# Antibody Fv mutations against a DXP reductoisomerase C-terminal domain-containing protein

The starting design is an antibody Fv that sits across two helices of the target, the loop between them and the C-terminal tail. The target is a DXP reductoisomerase C-terminal domain-containing protein, or one domain of it.

Target: MRLAKEAGSSGCCLPAVYNAANEECVAAFVAGRLPFLGMVETLERVLDEAPDFDEPGTVEDVLAAETWARSHAQRIIGEGA

Starting design: VH: DVQLQESGPSLVKPSQTLSLTCSVTGDSVGERGWSWIRKFPGNRLEYMGYVDVDGTTNYNPSLKSRISITRDTSKNQYYLDLNSVTTEDTATYYCANFLLYYWGQGTLVTVSA VL: DIVLTQSPATLSVTPGNSVSLSCRASQSIQYDLHWYQQKSHESPRLLIKYVTVRNSGIPSRFRGRGRGTRFRLSINSVETEDFGMYFCQQDGRLPYTFGGGTKLEIK

A model of the two together, with the target as the first chain:
């Protein structure tokens, strides 16, 4: 809840980043590869390490942020967050 | 306070296997993913491959038939084996975490007859 | 493989002046671009993650920008400890690759 509130209040791409990363965490949780507390840690790291995205002028800009968020979440899960 | 330290021979003969150890302190090898990187003379860096937290490996295709990365949780170490080396494998070898955020000090390995 | 081309190969600067280093990717890597510093006989030091995010302990005079295929690292008011090699690195596509480096040296 707190992380979703921070994403929604911080910038134009951060809600999309949060949602895309959360989908990867949920998939990993359902597959038994990530415990619940690992989901929270992964989301915190994705948000902490998110680049300064340009203000979105297009759907393509938002999709690029989402693609980044999914890829980074997968890398953090692979490292062993 | 995670620290990584490479160890192994500094000189290897052509056609032999280069074997290096990364000793890890401050974290558990079995609970993390890890990487190997090398730097050739002339400042060219090459990512060699990783082992992830689940033990799945991924190797640079240029090395796939020659490279192996393994872990030993009882010794808290992970390893690089590079088969059939040539003088072109002379480089400084680094261990690092999965994301390359922190690195060992590096060890120079010379391949020479 | 993604080729990262860094320019210039060597950059001479007087301490106190500002510089900008370039990294160009052969294909889009979106935001998956990182910057490292390496001094003689040291391991690479992570400066900036994901184009713009300074690593812990990195001074604010280091700033990154870019997206896609074109990236820059700026160093405002270069200090004597900043001289050394700078590499860009991508983790957007396997195999991960590094740029050829820019040497920052005293003018």
């Amino acid at each position: 809840m707190r992380l979703a509130k921070e994403a929604g209040s911080s910038g134009c791409c951060l809600p999309a980043v949060y949602n895309a990363a959360n989908e990867e965490c949920v998939a990993a949780f359902v597959a038994g590869r990530l415990p619940f507390l690992g989901m929270v840690e992964t989301l915190e790291r994705v948000l902490d390490e998110a680049p300064d995205f340009d203000e979105p002028g297009t759907v393509e800009d938002v999709l690029a942020a989402e693609t980044w968020a999914r890829s980074h979440a997968q890398r953090i899960i692979g490292e062993g967050a | 306070d995670v620290q990584l330290q490479e160890s192994g021979p500094s000189l290897v003969k052509p056609s032999q296997t280069l074997s290096l150890t990364c000793s890890v302190t401050g974290d558990s090898v079995g609970e993390r993913g890890w990487s190997w990187i090398r730097k050739f003379p002339g400042n060219r860096l090459e990512y060699m491959g990783y082992v992830d937290v689940d033990g799945t490996t991924n190797y640079n295709p240029s090395l796939k038939s020659r490279i192996s990365i393994t872990r030993d949780t009882s010794k808290n170490q992970y390893y690089l084996d590079l088969n059939s080396v040539t003088t072109e494998d002379t480089a400084t070898y680094y261990c690092a975490n999965f994301l390359l955020y922190y690195w060992g000090q590096g060890t120079l390995v010379t391949v020479s007859a | 493989d993604i080729v990262l081309t860094q320019s210039p190969a060597t950059l001479s600067v007087t301490p106190g002046n500002s510089v900008s280093l370039s990294c160009r990717a052969s294909q889009s890597i979106q935001y998956d671009l990182h910057w490292y510093q390496q001094k003689s006989h040291e391991s690479p030091r992570l400066l900036i993650k994901y184009v713009t995010v300074r690593n812990s302990g990195i001074p604010s005079r280091f700033r990154g920008r870019g997206r896609g295929t074109r990236f820059r690292l700026s160093i405002n008011s270069v200090e004597t400890e900043d001289f050394g090699m700078y590499f860009c690195q991508q983790d957007g596509r396997l195999p991960y690759t590094f740029g050829g480096g820019t040497k920052l040296e005293i003018k």

Numbering is sequential along each chain. Structures and mutation effects all come from computational prediction, not measurement.

Heavy-chain CDR-H1 and CDR-H2 meet target Gly78, Glu79 and Gly80, while CDR-H3 reaches Arg75, Glu79 and Glu49. The light chain covers target Pro51, Phe53, Trp68 and His72 with tyrosines and forms salt bridges to Glu49, Asp54, Asp61 and Arg75. Each step modifies the template, meaning the best design so far.

## Step 1: heavy-chain L99W

Should heavy-chain L99W be adopted, the target is predicted to be held more tightly. In CDR-H3, Leu99 touches only target Arg75 and Glu79. Tryptophan lies against Arg45, His72, Arg75, Ile76 and Ala81 and hydrogen-bonds to the Gly80 backbone. Its broad ring probably fills space that leucine cannot, outweighing the backbone hydrogen bonds lost at heavy-chain Arg32 and Val53. This variant becomes the template.

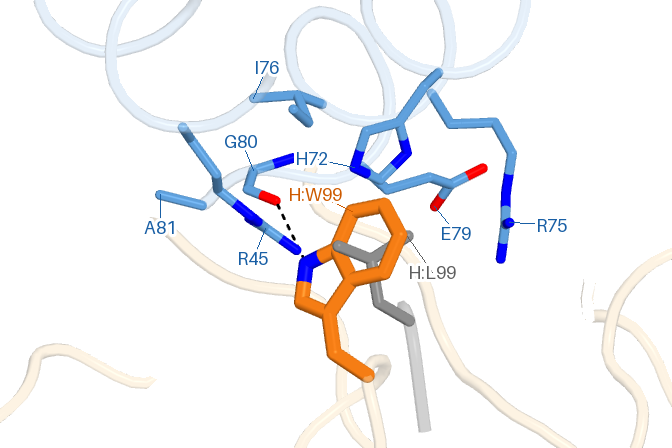
Heavy-chain L99W near target Arg45, His72, Arg75 and Ile76, with the old side chain gray, the new one orange and target residues blue. Here and below, any dashes link polar atoms that lie close in one sampled model; a bond that most other predictions lack is treated as absent in the text.

## Step 2: heavy-chain D52N, light-chain Y50D

In this model, these mutations appear to leave the binder far worse at binding, with no reliable placement. D52N removes a CDR-H2 charge close to target Glu79. Y50D replaces a CDR-L2 ring resting on target Glu49, Trp68 and His72 with a short acid that Glu49 could repel. Their effects are not separated, and the template stays.

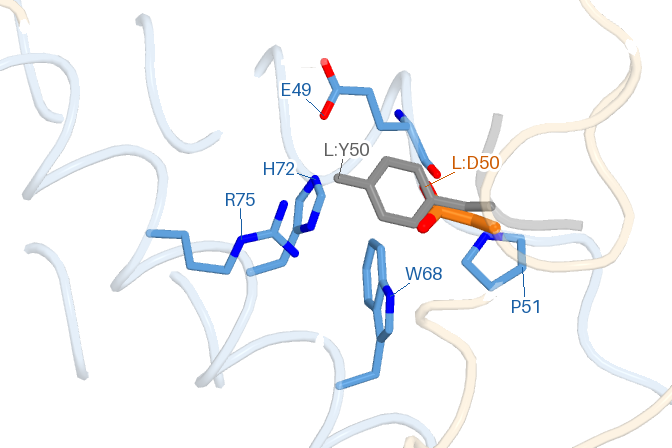
Light-chain Y50D beside target Glu49, Pro51, Trp68, His72 and Arg75.

## Step 3: light-chain T52Y

When light-chain T52Y is introduced, predicted binding is greatly weakened. Thr52 in CDR-L2 fits against target Asp52 and hydrogen-bonds to its backbone. Tyrosine probably is too long to preserve that close approach, and the model cannot place the variant with confidence. Threonine stays.

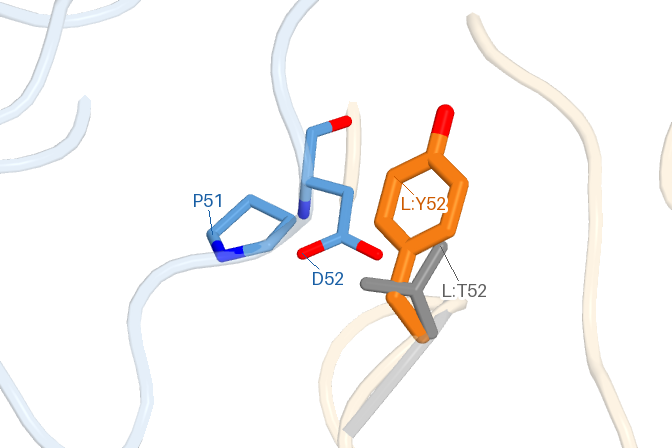
Light-chain T52Y laid onto the template's pose, beside target Pro51 and Asp52.

## Step 4: heavy-chain D52K and W99E

Once both mutations are made, the binder is expected to grip far more loosely than the template. Lys52 could in principle pair with target Glu79, but Glu99 gives up the ring spanning target Arg45, His72 and Ile76. No dependable complex emerges to distinguish their effects, and neither is kept.

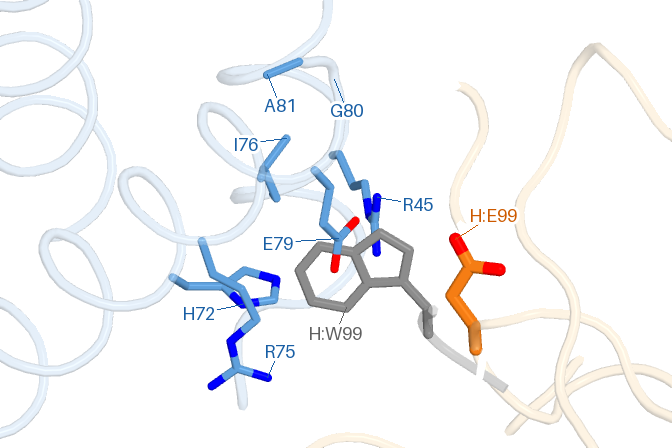
Heavy-chain W99E among target Arg45, His72, Arg75, Ile76 and Glu79.

## Step 5: heavy-chain Y101R, light-chain V53E

Predicted annotation for this pair: strongly affinity-reducing. Heavy-chain Tyr101 in CDR-H3 hydrogen-bonds to target Arg45 and Glu49, and light-chain Val53 in CDR-L2 leans on Glu49. The new arginine may clash electrostatically with Arg45, and the new glutamate with Glu49, although the pose is too uncertain to tell. Both are dropped.

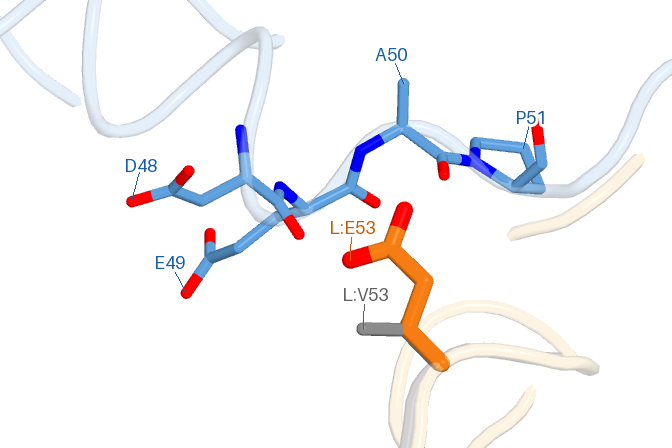
Light-chain V53E laid onto the template's pose, near target Asp48, Glu49 and Pro51.

## Step 6: heavy-chain F98H and W99Y

Should these CDR-H3 mutations be adopted, the modelled hold on the target is much weaker. Phe98 lies against target Arg75 and Glu79, beside the broad Trp99 contact. Both replacements are smaller rings, which may cover too little of this surface. No trustworthy pose results, and the template stays.

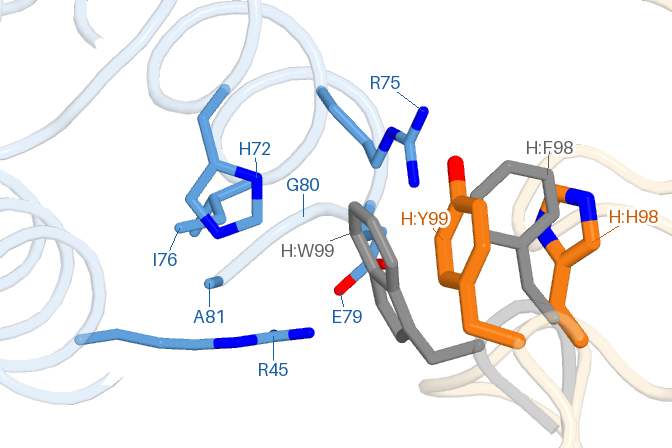
Heavy-chain F98H and W99Y near target His72, Arg75, Ile76 and Glu79.

## Step 7: heavy-chain W99L, light-chain Y31G

In the model, this pair leaves the binder much poorer at binding, and its position is unresolved. W99L undoes the gain of step 1. Y31G also strips CDR-L1 of the ring covering target Pro51 and Phe53, so hydrophobic contact is probably lost on both chains. Neither carries forward.

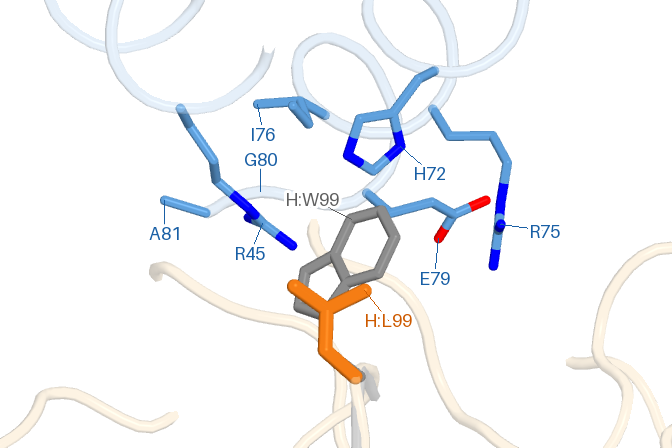
Heavy-chain W99L laid onto the template's pose, near target Arg45, His72, Arg75 and Ile76.

## Step 8: light-chain Y31F and Y50L

With these mutations in the template, predicted binding falls sharply and docking becomes unreliable. Y31F keeps a ring for target Pro51 and Phe53, losing only the hydroxyl. Y50L removes the flat face against target Trp68 and His72. That is the larger chemical change, but neither mutation is isolated. Both are discarded.

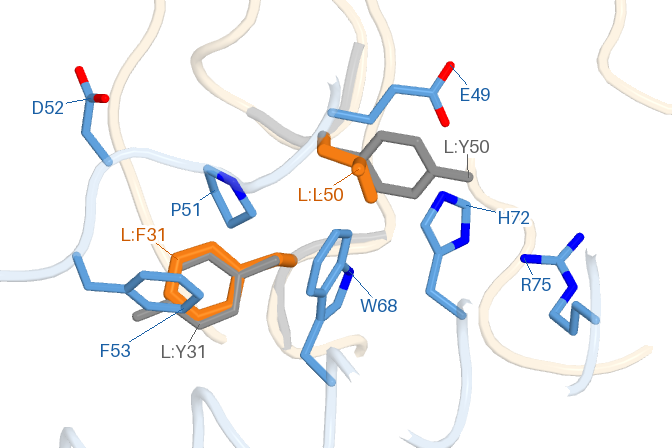
Light-chain Y31F and Y50L laid onto the template's pose, near target Pro51, Phe53, Trp68 and His72.

## Step 9: heavy-chain W99F, light-chain D91S

Once this pair is in place, the computed grip is far looser than the template's. Phenylalanine lacks tryptophan's reach and its hydrogen-bonding nitrogen, while serine cannot maintain the CDR-L3 salt bridge from Asp91 to target Arg75. Either loss could explain the lack of a credible pose. The template stays.

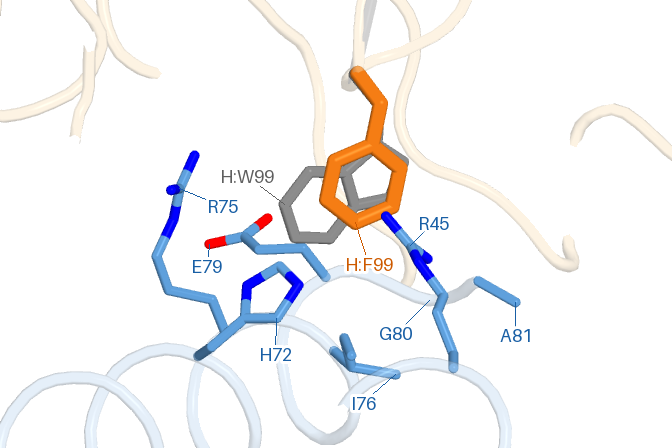
Heavy-chain W99F laid onto the template's pose, near target Arg45, His72, Arg75 and Ile76.

## Step 10: heavy-chain V53D and W99L

Predicted annotation for these mutations: strongly affinity-reducing. Val53 in CDR-H2 only grazes target Glu79, but aspartate would bring a like charge near it. That possible repulsion comes on top of losing the Trp99 ring. The model finds no convincing arrangement, and both mutations are dropped.

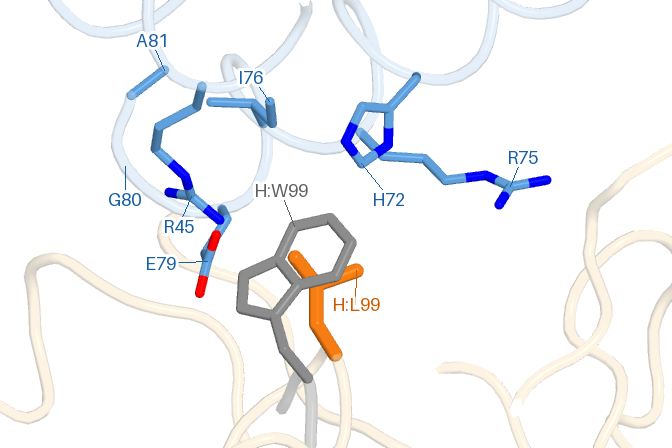
Heavy-chain W99L near target Arg45, His72, Arg75, Ile76 and Glu79.

## Step 11: heavy-chain F98L, light-chain D91A

Should this pair be adopted, the target is predicted to be held far more weakly. Phe98 and Asp91 both engage target Arg75, one by its ring and one by charge, and neither replacement keeps a consistent target contact. Heavy-chain Trp99 also loses target His72 and Gly80. Light-chain Asp32 picks up a salt bridge to Arg75, apparently too little compensation. The template stays.

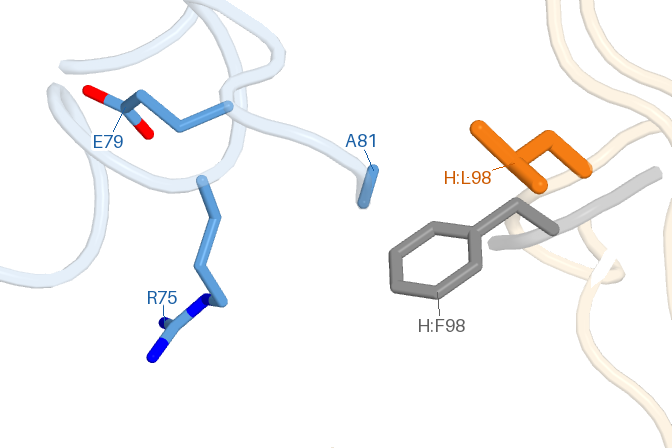
Heavy-chain F98L beside target Arg75, Glu79 and Ala81.

## Step 12: heavy-chain F98Y, light-chain Y50F

In this model, these mutations appear to leave the binder better at binding. Heavy-chain Tyr98 keeps its contacts with target Arg75 and Glu79 and adds a hydrogen bond to Arg75. Light-chain Phe50 retains Glu49, Trp68 and His72 and adds Pro51, while heavy-chain Tyr101 loses its bond to Arg45. Preserving both rings while adjusting their polarity seems to suit these sites, though neither mutation can take sole credit. Both enter the template.

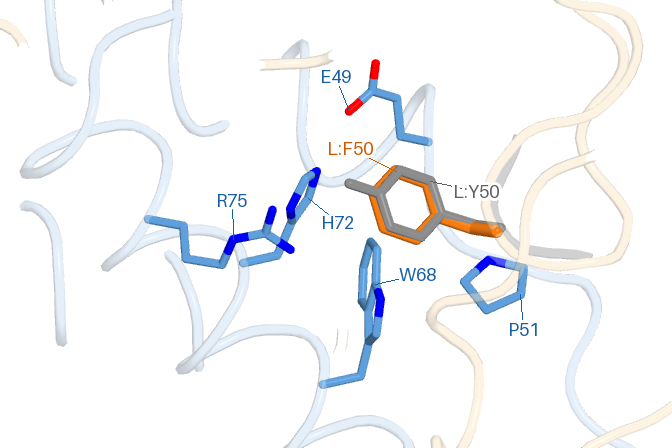
Light-chain Y50F beside target Glu49, Pro51, Trp68, His72 and Arg75.

## Step 13: light-chain F50W

When light-chain F50W is introduced, predicted binding is greatly weakened. Phe50 nestles among target Glu49, Pro51, Trp68 and His72, whereas tryptophan makes no lasting contact and the binder shifts position. The site probably lacks room for a double ring. Phenylalanine stays.

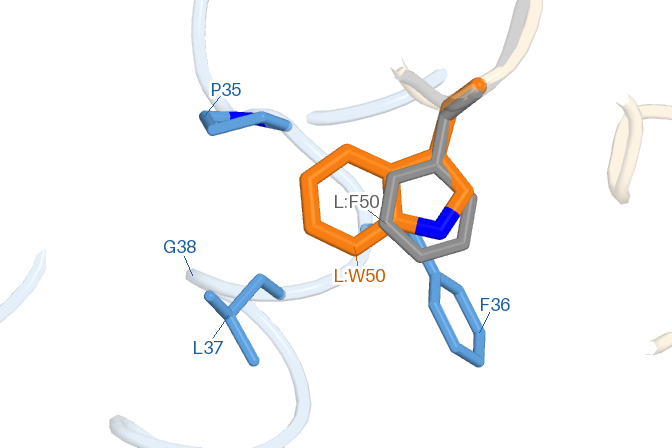
Light-chain F50W, with the old binder laid onto the new pose and target Pro35, Phe36, Leu37 and Gly38 drawn.

## Step 14: light-chain D32I and D91K

Once both mutations are made, the binder is expected to grip much more loosely, with no well-defined pose. Asp32 in CDR-L1 only brushes target Trp68, so its contacts say little about isoleucine. D91K replaces the salt-bridge partner of target Arg75 with a positive charge, a plausible source of repulsion. Neither is kept.

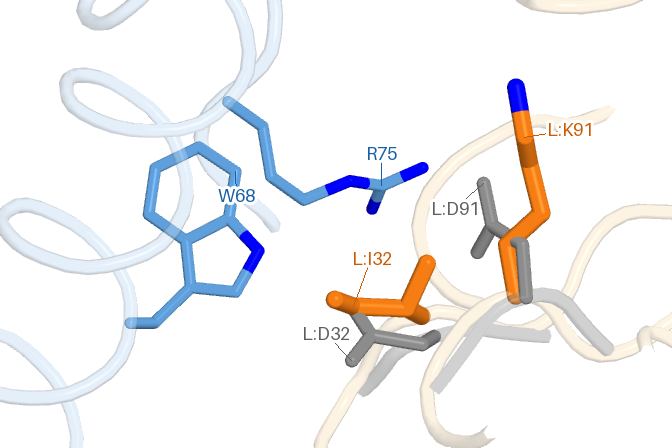
Light-chain D32I and D91K laid onto the template's pose, near target Trp68 and Arg75.

## Step 15: heavy-chain G33L, light-chain F50Y

Predicted annotation for this pair: affinity-reducing. Gly33 in CDR-H1 hardly meets target Glu79, whereas leucine presses against it and bonds to it through its own backbone. Light-chain Tyr50 keeps the ring contacts and adds a hydrogen bond to target His72. Heavy-chain Tyr98 loses contact with Glu79, but other contacts are gained, so the contacts do not readily explain the decline. The template stays.

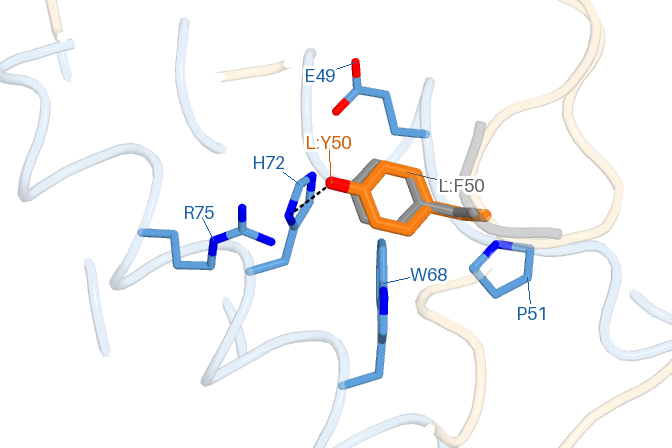
Light-chain F50Y beside target Glu49, Pro51, Trp68, His72 and Arg75.

## Step 16: heavy-chain G33S and D52N

Should these mutations be adopted, the target is predicted to be held more tightly. Ser33 turns a glancing contact with target Glu79 into a close fit with hydrogen bonds involving both backbones. Asn52 removes the like charge near Glu79, bonds to the Glu79 and Gly80 backbone and touches Ala81. Heavy-chain Tyr50 and Tyr98 also gain contact with Gly80.

Small, neutral polar groups appear to suit this exposed backbone, though their contributions are not separated. The presence of D52N here suggests that light-chain Y50D drives the loss in step 2, albeit in a different background. Both mutations are kept.

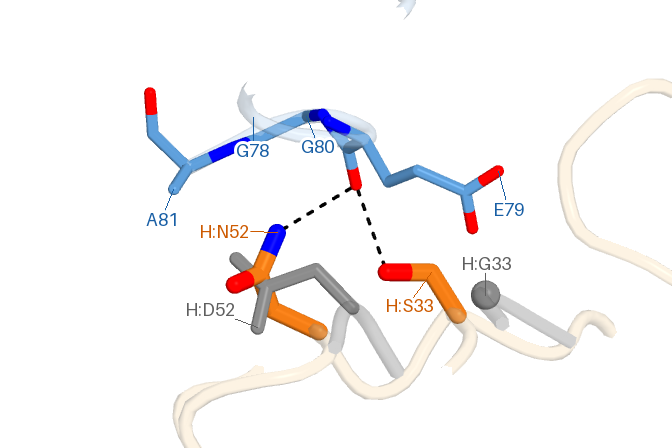
Heavy-chain G33S and D52N beside target Gly78, Glu79, Gly80 and Ala81.

## Best design

The step 16 variant is the best overall, carrying heavy-chain G33S, D52N, F98Y and L99W and light-chain Y50F. Its interface is confidently modelled, and it is predicted to bind far better than the starting design.

Final design: VH: DVQLQESGPSLVKPSQTLSLTCSVTGDSVGERSWSWIRKFPGNRLEYMGYVNVDGTTNYNPSLKSRISITRDTSKNQYYLDLNSVTTEDTATYYCANYWLYYWGQGTLVTVSA VL: DIVLTQSPATLSVTPGNSVSLSCRASQSIQYDLHWYQQKSHESPRLLIKFVTVRNSGIPSRFRGRGRGTRFRLSINSVETEDFGMYFCQQDGRLPYTFGGGTKLEIK

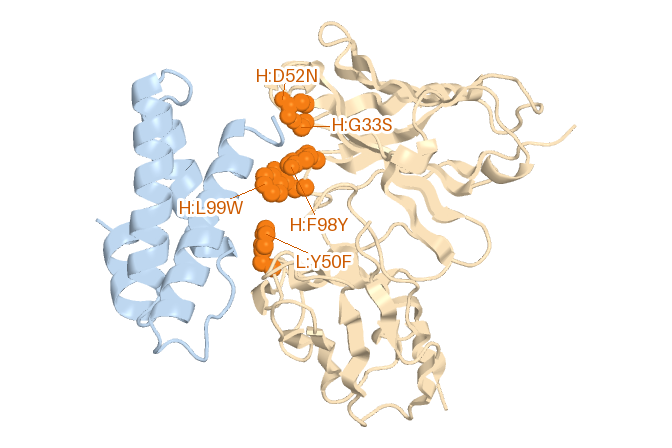
The whole final complex, with the target pale blue, the binder pale orange and side chains that differ from the start as orange spheres.

## What this target wants

The predictions favor tryptophan at heavy-chain 99, spanning target Arg45, His72, Arg75 and Ile76. Target Arg75 is also best served by heavy-chain Tyr98 and an acid at light-chain 91. Along the target's tail, they favor small hydrogen-bonding residues, namely heavy-chain Ser33 and Asn52.

On the light chain, the favored pattern is a single ring at 50 against target Trp68 and His72, tyrosine at 31 over Pro51 and Phe53, and compact threonine at 52. Heavy-chain Tyr101 and light-chain Lys49 engage target Glu49, and light-chain Arg67 pairs with Asp61.

The clearest things to avoid are tryptophan at light-chain 50 and tyrosine at light-chain 52, each tested alone. Paired mutations also argue, less directly, against shrinking the interface rings, removing the acid facing target Arg75, or adding negative charge near target Glu49 or Glu79.